# Mutating a nanobody against the Clostridium DUF6881 domain-containing protein

Target, DUF6881 domain-containing protein from Clostridium: MEYVKYIWIHNFEDEPILIYSELDKERNETRKVEFYKNGKTGCATDRMKHHTFLGLEPMPSIEQINEFEEFFAIPISNEEFEIVWKENAQKIIEKVHQE
Starting nanobody, numbered sequentially along the chain: QVQLVESGGGLVQAGGSLRLSCAASGRTDGLYAVGWFRQAQGKEREFVATIRWSSGTTYYTNSVKGRFTISRDDATNTVYLQMNSLKPEDTAIYYCAADANGFGVLTGTPELVNYWGQGTQVTVSS

Modelled complex:
């Protein structure tokens, strides 16, 4: 698994500004957490969608994305991703299972 | 895969109107955004308008704001671009574009777009 943080600089009202992705060997998203300007968060797995959904195509490489000024993508550790996942997504998944 | 088929291009006098259509087929349930780019002769492909697939929110480049309207028919998975008050500088090949990960169409970054249509010519005579 590979883990990437994306910073997206834009002036849209309802698009994420920070994206955390878990990627498989083919660069398909397997988990995602998104953050919005208004404090809204989104998260997704192959079985759960909350304010967002997993991309159906492989993610572009970090090098490709970083060629464009509005993006800044960096690799992150599994540990950093899991902290973000626990804080923002795991509680939502557990709530769905309890209901 | 997603397939995009444009139609509605043509020749029109300045001040006139055209409506472009883009029919999307295939795995359309996972699209992030669908929109329009255009390419004038000798220029790079540029962003025109997009519609966010899940929310229906629309975005436009400044030069077409107030003249062009993008819309979607959910029943047919067809995206429309209504072009009013056309100017000679609107002359271009118009391409329908779609992506599934949010990095190409909404950001106006053609290099990151997942799917392209074949293009339809719009010519505005003065």
């Amino acid at each position: 698994m590979e883990y990437v943080k994306y910073i997206w600089i834009h002036n849209f009202e309802d698009e994420p500004i920070l994206i955390y992705s878990e990627l498989d060997k083919e660069r398909n998203e397997t988990r995602k957490v998104e953050f919005y300007k208004n404090g809204k968060t989104g998260c997704a797995t192959d079985r759960m969608k909350h304010h967002t959904f997993l991309g159906l195509e492989p993610m572009p490489s970090i090098e490709q994305i970083n060629e464009f000024e509005e993006f800044f993508a960096i690799p992150i550790s599994n540990e950093e991703f899991e902290i973000v996942w626990k804080e923002n997504a795991q509680k939502i998944i557990e709530k769905v299972h309890q209901e | 895969q997603v397939q995009l088929v444009e139609s509605g291009g043509g020749l029109v006098q300045a001040g006139g109107s055209l409506r472009l259509s883009c029919a999307a087929s295939g795995r359309t349930d996972g699209l992030y955004a669908v929109g329009w780019f255009r390419q004038a002769q000798g220029k790079e492909r540029e962003f025109v308008a997009t519609i966010r697939w899940s929310s229906g929110t629309t975005y436009y480049t400044n030069s077409v704001k107030g003249r062009f309207t993008i819309s979607r028919d959910d029943a047919t998975n067809t995206v429309y671009l209504q072009m009013n008050s056309l100017k000679p500088e609107d002359t271009a090949i118009y391409y329908c574009a779609a992506d599934a990960n949010g990095f190409g169409v909404l950001t106006g970054t053609p290099e990151l777009v997942n799917y392209w249509g074949q293009g339809t010519q719009v010519t505005v005579s003065s």

Every structure and binding effect below is a computed prediction; nothing here was measured.

## Step 1: Gly30Leu, Arg52Lys, Tyr59Met

I log Gly30Leu, Arg52Lys and Tyr59Met together. Predicted affinity for the target: much worsened, so the starting design stays the parent. In CDR2, the parent's Arg52 forms a salt bridge with target Glu15, while Tyr59 stacks against Phe12 and hydrogen-bonds to Glu15. Gly30, in CDR1, only grazes Phe53 and Leu56. The variant gives no reliable structure, but Met59 has neither a ring nor a hydroxyl to replace what Tyr59 offers, which may be part of the problem.

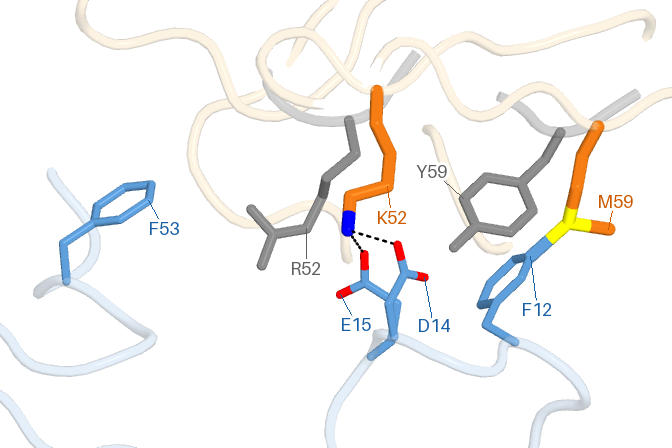
Close-up of Arg52Lys and Tyr59Met near target Phe12, Asp14, Glu15 and Phe53, with old side chains gray, new ones orange and target residues blue. Only one of the repeated predictions is pictured each time, with dashes for its possible hydrogen bonds; the discussion ignores those that don't recur across predictions.

## Step 2: Gly30Val, Leu31Ile, Tyr59Trp

According to the structural model, Gly30Val, Leu31Ile and Tyr59Trp together strongly decrease binding to the target. The parent is unchanged. The two CDR1 residues have only slight contact with the target in the parent, so Tyr59 has the most to lose. Trp keeps an aromatic ring but is bulkier and lacks the hydroxyl, so it may not fit between Phe12 and Glu15. The new contacts can't be read with confidence.

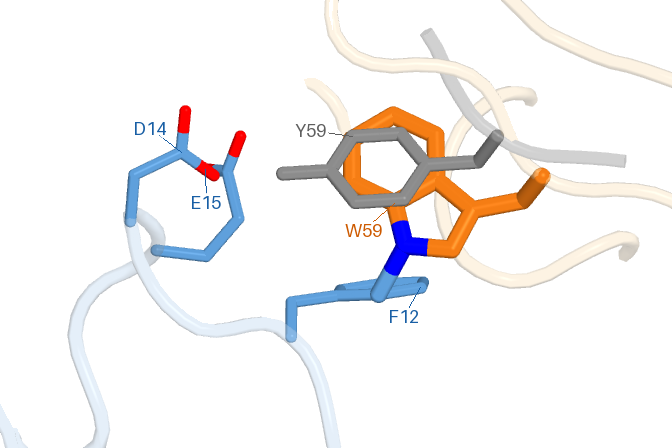
Close-up of Tyr59Trp with target Phe12, Asp14 and Glu15.

## Step 3: Phe103Ala, Thr109Gln, Asn114Ser

With Phe103Ala, Thr109Gln and Asn114Ser, all in CDR3, the association of this binder with the target is predicted to deteriorate, and the parent stays. Phe103 packs against a greasy patch of the target: Tyr6, Met59, Pro60, Ile65 and Phe71. Thr109 touches Phe68 and hydrogen-bonds to Glu70, and Asn114 rests on Glu57. No dependable structure shows what replaces these contacts, but Ala is far smaller than Phe and probably leaves much of that patch uncovered.

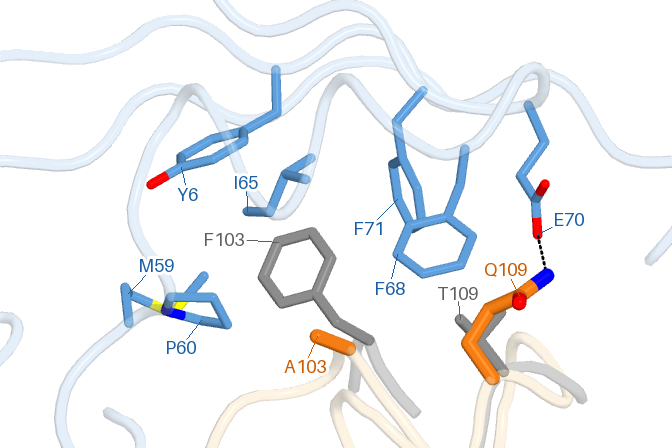
Close-up of Phe103Ala and Thr109Gln with target Tyr6, Met59, Pro60, Ile65, Phe68, Glu70 and Phe71.

## Step 4: Arg27Lys, Phe103Tyr, Tyr115Asn

The predicted outcome for Arg27Lys, Phe103Tyr and Tyr115Asn, with the parent as the point of comparison, is a loss. The parent carries on. Arg27 (CDR1) merely brushes Leu56, and Lys keeps its charge. Tyr115, late in CDR3, packs on target Glu57 and hydrogen-bonds to it. Asn is polar too, but it has no ring, so it probably covers Glu57 less well. The model isn't sure enough of this variant to show its contacts.

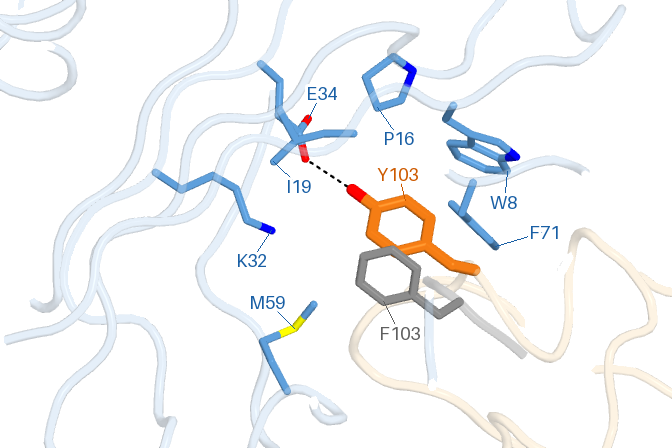
Close-up of Phe103Tyr with target Trp8, Pro16, Ile19, Lys32, Glu34, Met59 and Phe71.

## Step 5: Arg52Met, Tyr59Trp, Leu112Phe

The variant with Arg52Met, Tyr59Trp and Leu112Phe probably binds the target much worse, by prediction, and is dropped. Arg52 and Tyr59 both engage Glu15 in the parent, and Leu112, in CDR3, packs on Pro60 and Phe68. Met carries no charge, so it cannot form the salt bridge with Glu15, a likely contributor. With no trustworthy pose, the three changes can't be separated.

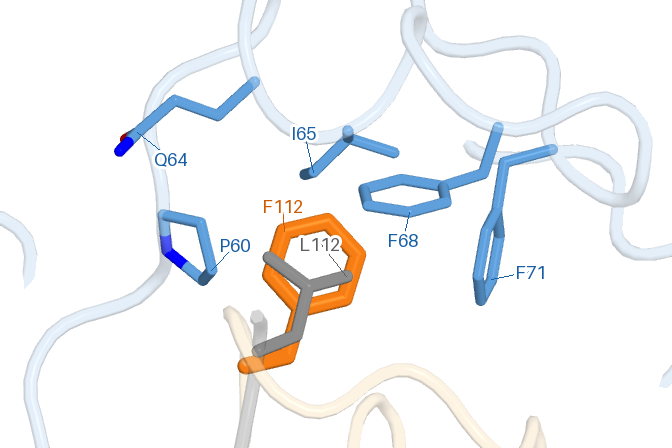
Close-up of Leu112Phe with target Pro60, Gln64, Ile65, Phe68 and Phe71.

## Step 6: Phe103Leu, Asn114Asp

I log Phe103Leu and Asn114Asp, both in CDR3. Predicted affinity for the target: much worsened; same parent. Leu keeps position 103 nonpolar but gives up the aromatic ring that lies on the Met59/Pro60/Phe71 patch. Asn114 sits against target Glu57, so Asp puts a negative charge beside another one, and repulsion there is a reasonable suspect. The variant's own contacts remain unresolved.

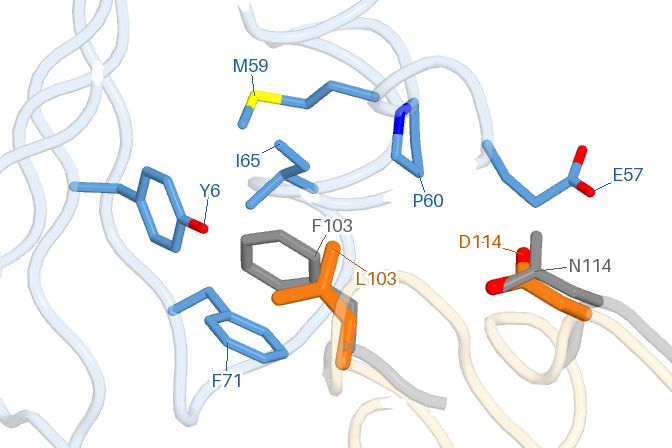
Close-up of Phe103Leu and Asn114Asp with target Tyr6, Glu57, Met59, Pro60, Ile65 and Phe71.

## Step 7: Leu31Ile, Tyr59Leu, Tyr115Ser

According to the structural model, Leu31Ile, Tyr59Leu and Tyr115Ser together decrease binding to the target. The parent holds its place. Leu31 hardly meets Phe53, and Ile is a close relative. The two tyrosines do more, each hydrogen-bonding to a target glutamate: Tyr59 to Glu15, Tyr115 to Glu57. Leu cannot make that bond at all, and Ser is much smaller than Tyr, so weaker grip at both ends is plausible, though no clear pose confirms it.

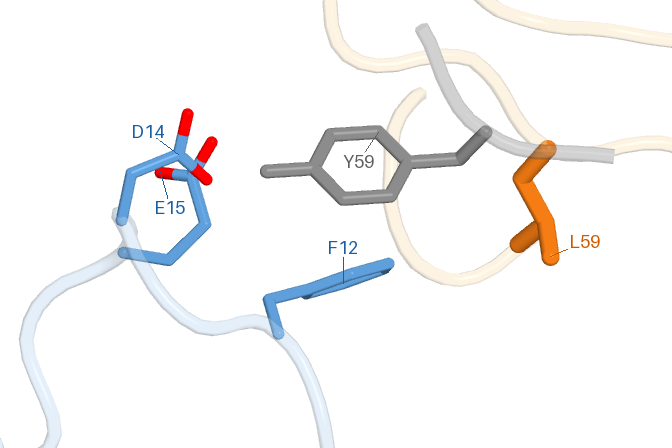
Close-up of Tyr59Leu with target Phe12, Asp14 and Glu15.

## Step 8: Gly102Leu, Thr109Val

With Gly102Leu and Thr109Val, both in CDR3, the association of this binder with the target is predicted to improve by a large margin, and this variant becomes the new parent. Gly102 had only a faint touch on Trp8; Leu102 packs on Met59, Ile65 and Phe71. Val109 keeps its packing on Phe68 but gives up the hydrogen bond to Glu70. Nearby, the binder's Tyr32 trades its hydrogen bond to Glu15 for one to the target's Lys32 and packs on Phe53, and Ala100 gains a backbone-to-backbone hydrogen bond with Leu56. A greasy side chain on a greasy patch likely helps, but the two mutations aren't separated.

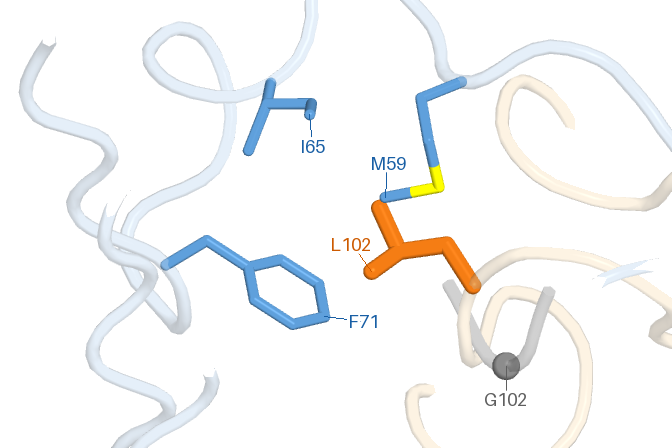
Close-up of Gly102Leu with target Met59, Ile65 and Phe71.

## Step 9: Arg27Phe, Leu102Tyr, Tyr115Asn

The predicted outcome for Arg27Phe, Leu102Tyr and Tyr115Asn, with the parent as the point of comparison, is a heavy loss. The Step 8 design remains the parent. Tyr102 leaves Met59, Ile65 and Phe71 for Trp8, Pro16, Ile19 and Glu34, with hydrogen bonds to Lys32 and Glu34. Phe27 loses its packing on Leu56, and Asn115 keeps the hydrogen bond to Glu57 but not the packing. The binder's Asp99 also ends up close to target Glu57, and those like charges may cost more than the new hydrogen bonds return.

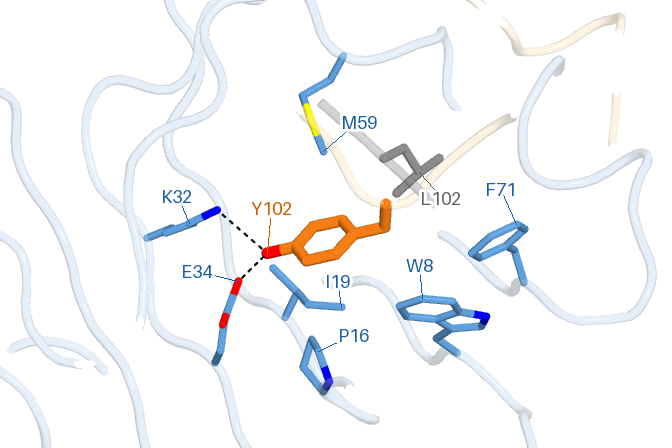
Close-up of Leu102Tyr with target Trp8, Pro16, Ile19, Lys32, Glu34, Met59 and Phe71.

## Step 10: Gly30Arg, Leu31Met, Val113Ala

The variant with Gly30Arg, Leu31Met and Val113Ala probably binds the target better, by prediction, and becomes the parent. In CDR1, Arg30 packs on Phe53 and Leu56 and hydrogen-bonds to the backbone of Leu54 and Gly55, where Gly30 had almost nothing. Met31 touches Phe53 as lightly as Leu31 did, and position 113 in CDR3 has no steady contact either way. Arg's long, polar side chain plausibly explains the gain, but the three mutations came as a set.

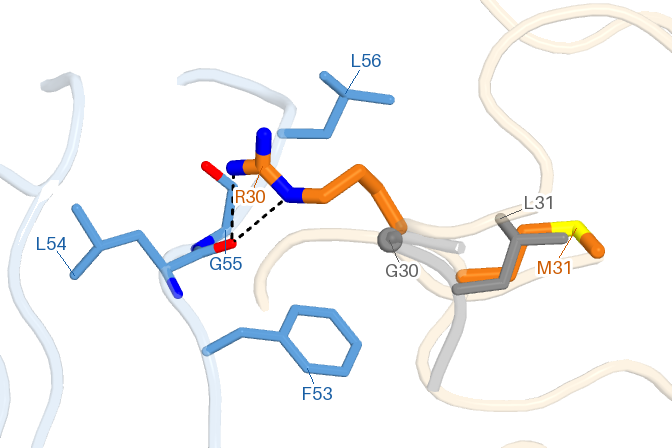
Close-up of Gly30Arg and Leu31Met with target Phe53, Leu54, Gly55 and Leu56.

## Step 11: Asn101Met, Leu102Val, Leu106Trp

I log Asn101Met, Leu102Val and Leu106Trp, all in CDR3. Predicted affinity for the target: much worsened; the Step 10 design stays the parent. Trp106 actually adds packing on Phe12 and a hydrogen bond to Glu15. Val102, however, swaps Met59, Pro60 and Ile65 for Trp8 and Ile19, and Met101 loses Asn101's hydrogen bond to the backbone of Pro58. Met's nonpolar side chain can't supply that bond, which may matter here. Tyr59 also loses its hydrogen bond to Glu15.

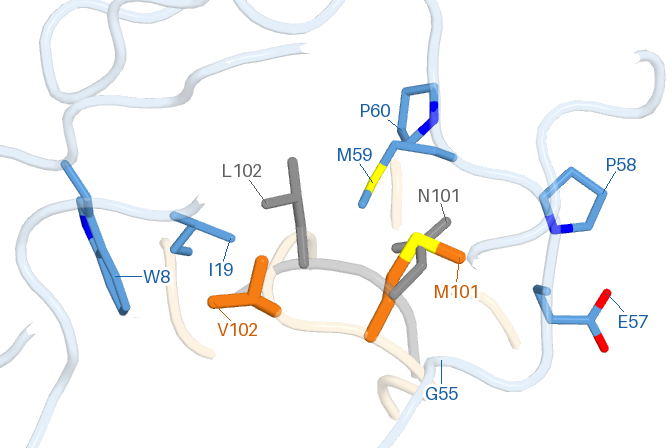
Close-up of Asn101Met and Leu102Val with target Trp8, Ile19, Gly55, Glu57, Pro58, Met59 and Pro60.

## Step 12: Arg27Phe, Asp29Ile, Asn101Gln

According to the structural model, Arg27Phe, Asp29Ile and Asn101Gln together strongly decrease binding to the target. The parent is kept. Arg27 packs on Leu56 and Asp29 has a glancing contact with Phe53, both from CDR1. Gln101 retains the amide of Asn but on a longer chain, so it may not sit properly against Glu57, Met59 and the Pro58 backbone. The fit can't be checked, as the predicted pose is unreliable.

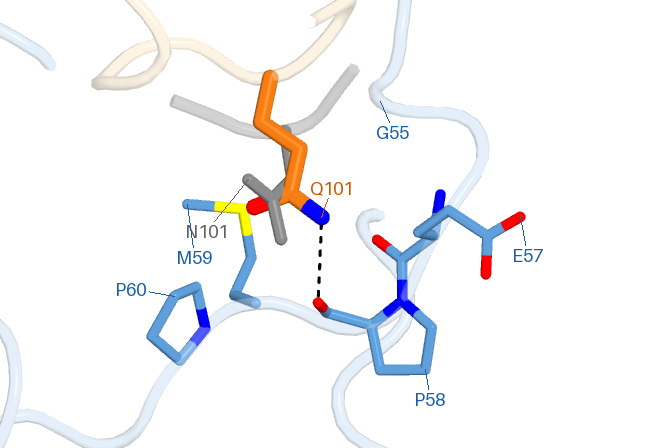
Close-up of Asn101Gln with target Gly55, Glu57, Pro58, Met59 and Pro60.

## Step 13: Phe103Tyr, Thr107Leu

With Phe103Tyr and Thr107Leu in CDR3, the association of this binder with the target is predicted to deteriorate, so the parent stands. Tyr103 keeps Phe103's packing on Trp8, Pro16 and Ile19 and adds a hydrogen bond to Glu34. Leu107 still packs on Trp8, Glu70 and Phe71 but, having no hydroxyl, loses Thr107's hydrogen bond to Trp8. That loss may outweigh the gain. Val109 also comes away from Glu70.

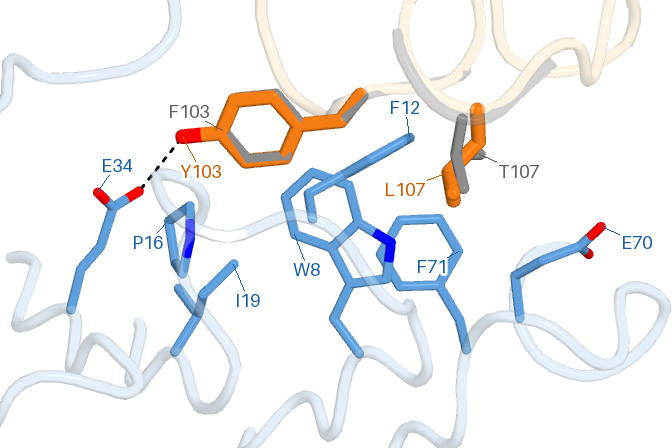
Close-up of Phe103Tyr and Thr107Leu with target Trp8, Phe12, Pro16, Ile19, Glu34, Glu70 and Phe71.

## Step 14: Asp29Phe, Arg30Gly, Met31Leu

The predicted outcome for Asp29Phe, Arg30Gly and Met31Leu, with the parent as the point of comparison, is a heavy loss, and the parent is retained. Phe29 finds no steady partner, and Leu31 contacts Phe53 as weakly as Met31. Gly30, with no side chain to speak of, loses the packing and the hydrogen bonds to the Leu54 and Gly55 backbone, a likely part of the cost. Leu102 also slides from Met59 and Ile65 toward Trp8 and Pro16.

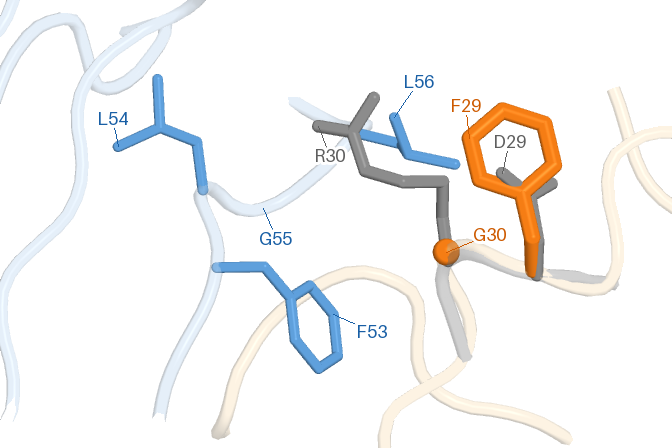
Close-up of Arg30Gly and Asp29Phe with target Phe53, Leu54, Gly55 and Leu56.

## Step 15: Leu102Ala, Leu112Thr

The variant with Leu102Ala and Leu112Thr probably binds the target much worse, by prediction; no change of parent. Leu102 packs on Met59, Pro60 and Ile65, and Leu112 on Phe68 and Phe71. Ala is smaller and Thr more polar, so both probably cover less of this nonpolar surface. The variant's pose is too uncertain to say which matters more.

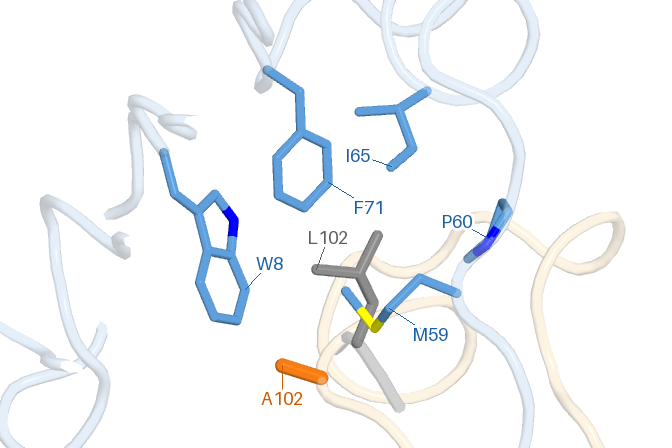
Close-up of Leu102Ala with target Trp8, Met59, Pro60, Ile65 and Phe71.

## Step 16: Tyr32Glu, Phe103Lys

I log Tyr32Glu in CDR1 and Phe103Lys in CDR3. Predicted affinity for the target: much worsened, and the parent remains. Glu32 still packs on Phe53 but loses Tyr32's hydrogen bonds to the target's Lys32 and to the backbone of Phe53 and Gly55. Lys103 gains a salt bridge with Glu15 yet keeps only Trp8 of its old packing partners. Putting a charge where Phe103 met Pro16 and Ile19 is probably a poor exchange.

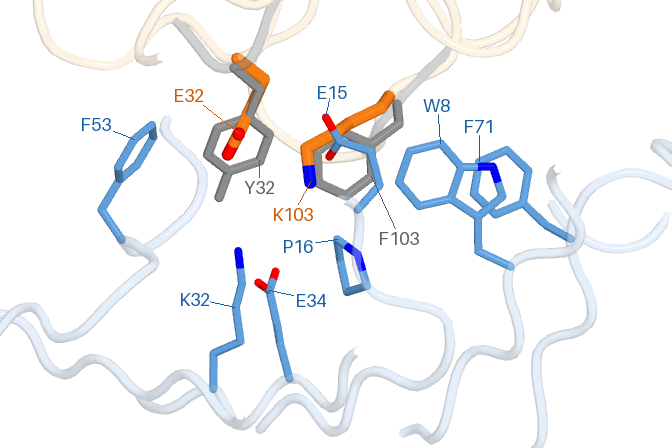
Close-up of Phe103Lys and Tyr32Glu with target Trp8, Glu15, Pro16, Lys32, Glu34, Phe53 and Phe71.

## Step 17: Met31Leu, Ala100Gly

According to the structural model, Met31Leu and Ala100Gly together strongly decrease binding to the target. The parent is not replaced. The mutated residues' own contacts don't explain this: Leu31 behaves like Met31, and Gly100 keeps the backbone hydrogen bond with Leu56 and adds one with Glu57. The losses are next door, where Asn101 no longer packs on Glu57 and Leu102 leaves Met59 and Ile65.

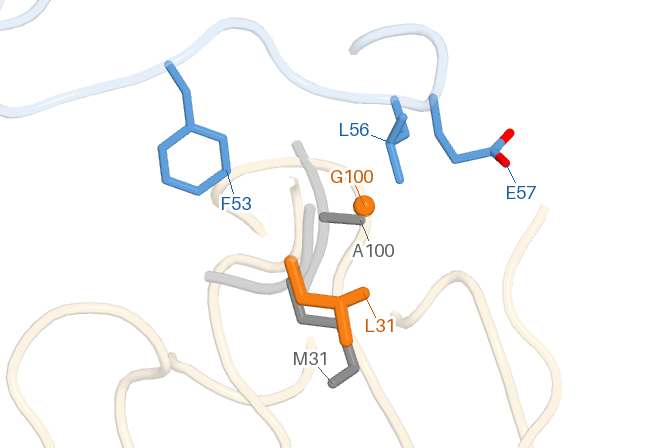
Close-up of Ala100Gly and Met31Leu with target Phe53, Leu56 and Glu57.

## Step 18: Val109Ala, Leu112Pro

With Val109Ala and Leu112Pro in CDR3, the association of this binder with the target is predicted to deteriorate badly, and the parent is unchanged. The whole binding pose shifts. Ala109 moves from Phe68 and Glu70 to Trp8 and Phe71, and Pro112 has no steady contact. Arg30 loses its backbone hydrogen bonds, while new salt bridges link Asp29 to Lys49 and Arg52 to Asp14. Proline restricts the backbone, which may disturb the loop.

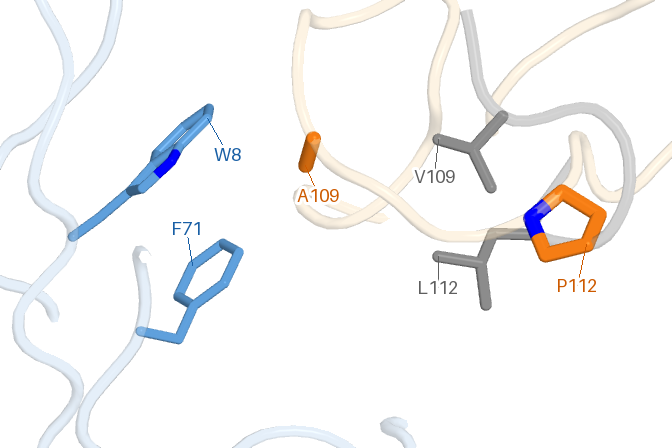
Close-up of Val109Ala and Leu112Pro near target Trp8 and Phe71, with the old binder laid onto the new pose.

## Step 19: Phe103Tyr, Val109Ile, Leu112Trp

The predicted outcome for Phe103Tyr, Val109Ile and Leu112Trp, with the parent as the point of comparison, is a heavy loss. The parent is left as it was. On paper the contacts look richer: Tyr103 adds Phe71 and a hydrogen bond to Glu34, Trp112 adds Ile65, and Ile109 matches Val109. Leu106 does lose its packing on Glu15, but the contacts don't really account for a drop this large.

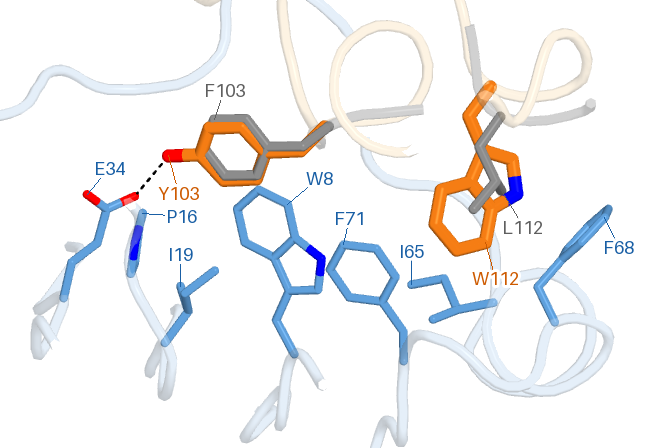
Close-up of Phe103Tyr and Leu112Trp with target Trp8, Pro16, Ile19, Glu34, Ile65, Phe68 and Phe71.

## The best design

The Step 10 design is the overall best, predicted to bind far better than the start. It carries Gly30Arg, Leu31Met, Gly102Leu, Thr109Val and Val113Ala.

Final sequence: QVQLVESGGGLVQAGGSLRLSCAASGRTDRMYAVGWFRQAQGKEREFVATIRWSSGTTYYTNSVKGRFTISRDDATNTVYLQMNSLKPEDTAIYYCAADANLFGVLTGVPELANYWGQGTQVTVSS

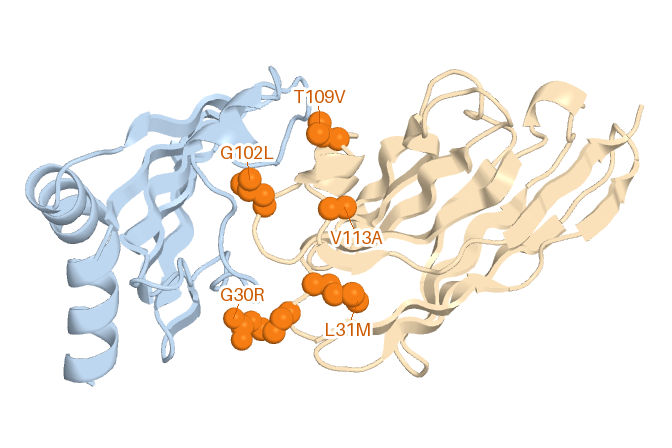
The whole final complex, with the target pale blue, the binder pale orange and the side chains that differ from the start shown as orange spheres.

## What this target wants from a binder

The predictions favor a greasy CDR3 center. Leu102 covers Met59, Pro60 and Ile65, and Tyr, Val and Ala there all came with losses. Phe103 suits the Trp8, Pro16 and Ile19 surface; Ala, Leu, Tyr and Lys never accompanied a gain, even when Tyr or Lys added a polar contact. Val109 and Leu112 do best left as medium-sized, nonpolar side chains near Phe68.

Around that center, polar groups need precise placement. Arg52 and Tyr59 serve Glu15, Asn101 reaches the Pro58 backbone, and Tyr115 holds Glu57. In CDR1, Arg30 and Tyr32 reach backbone around Phe53 to Gly55. None of the replacements tried at these positions in the best design helped.

The predictions advise against adding negative charge near Glu57, charge at position 103, or proline at 112. Most mutations were tested in groups, so these are leanings about each position, not proof. More contacts also didn't guarantee a better prediction, so a new hydrogen bond is worth little if it disturbs the packing around it.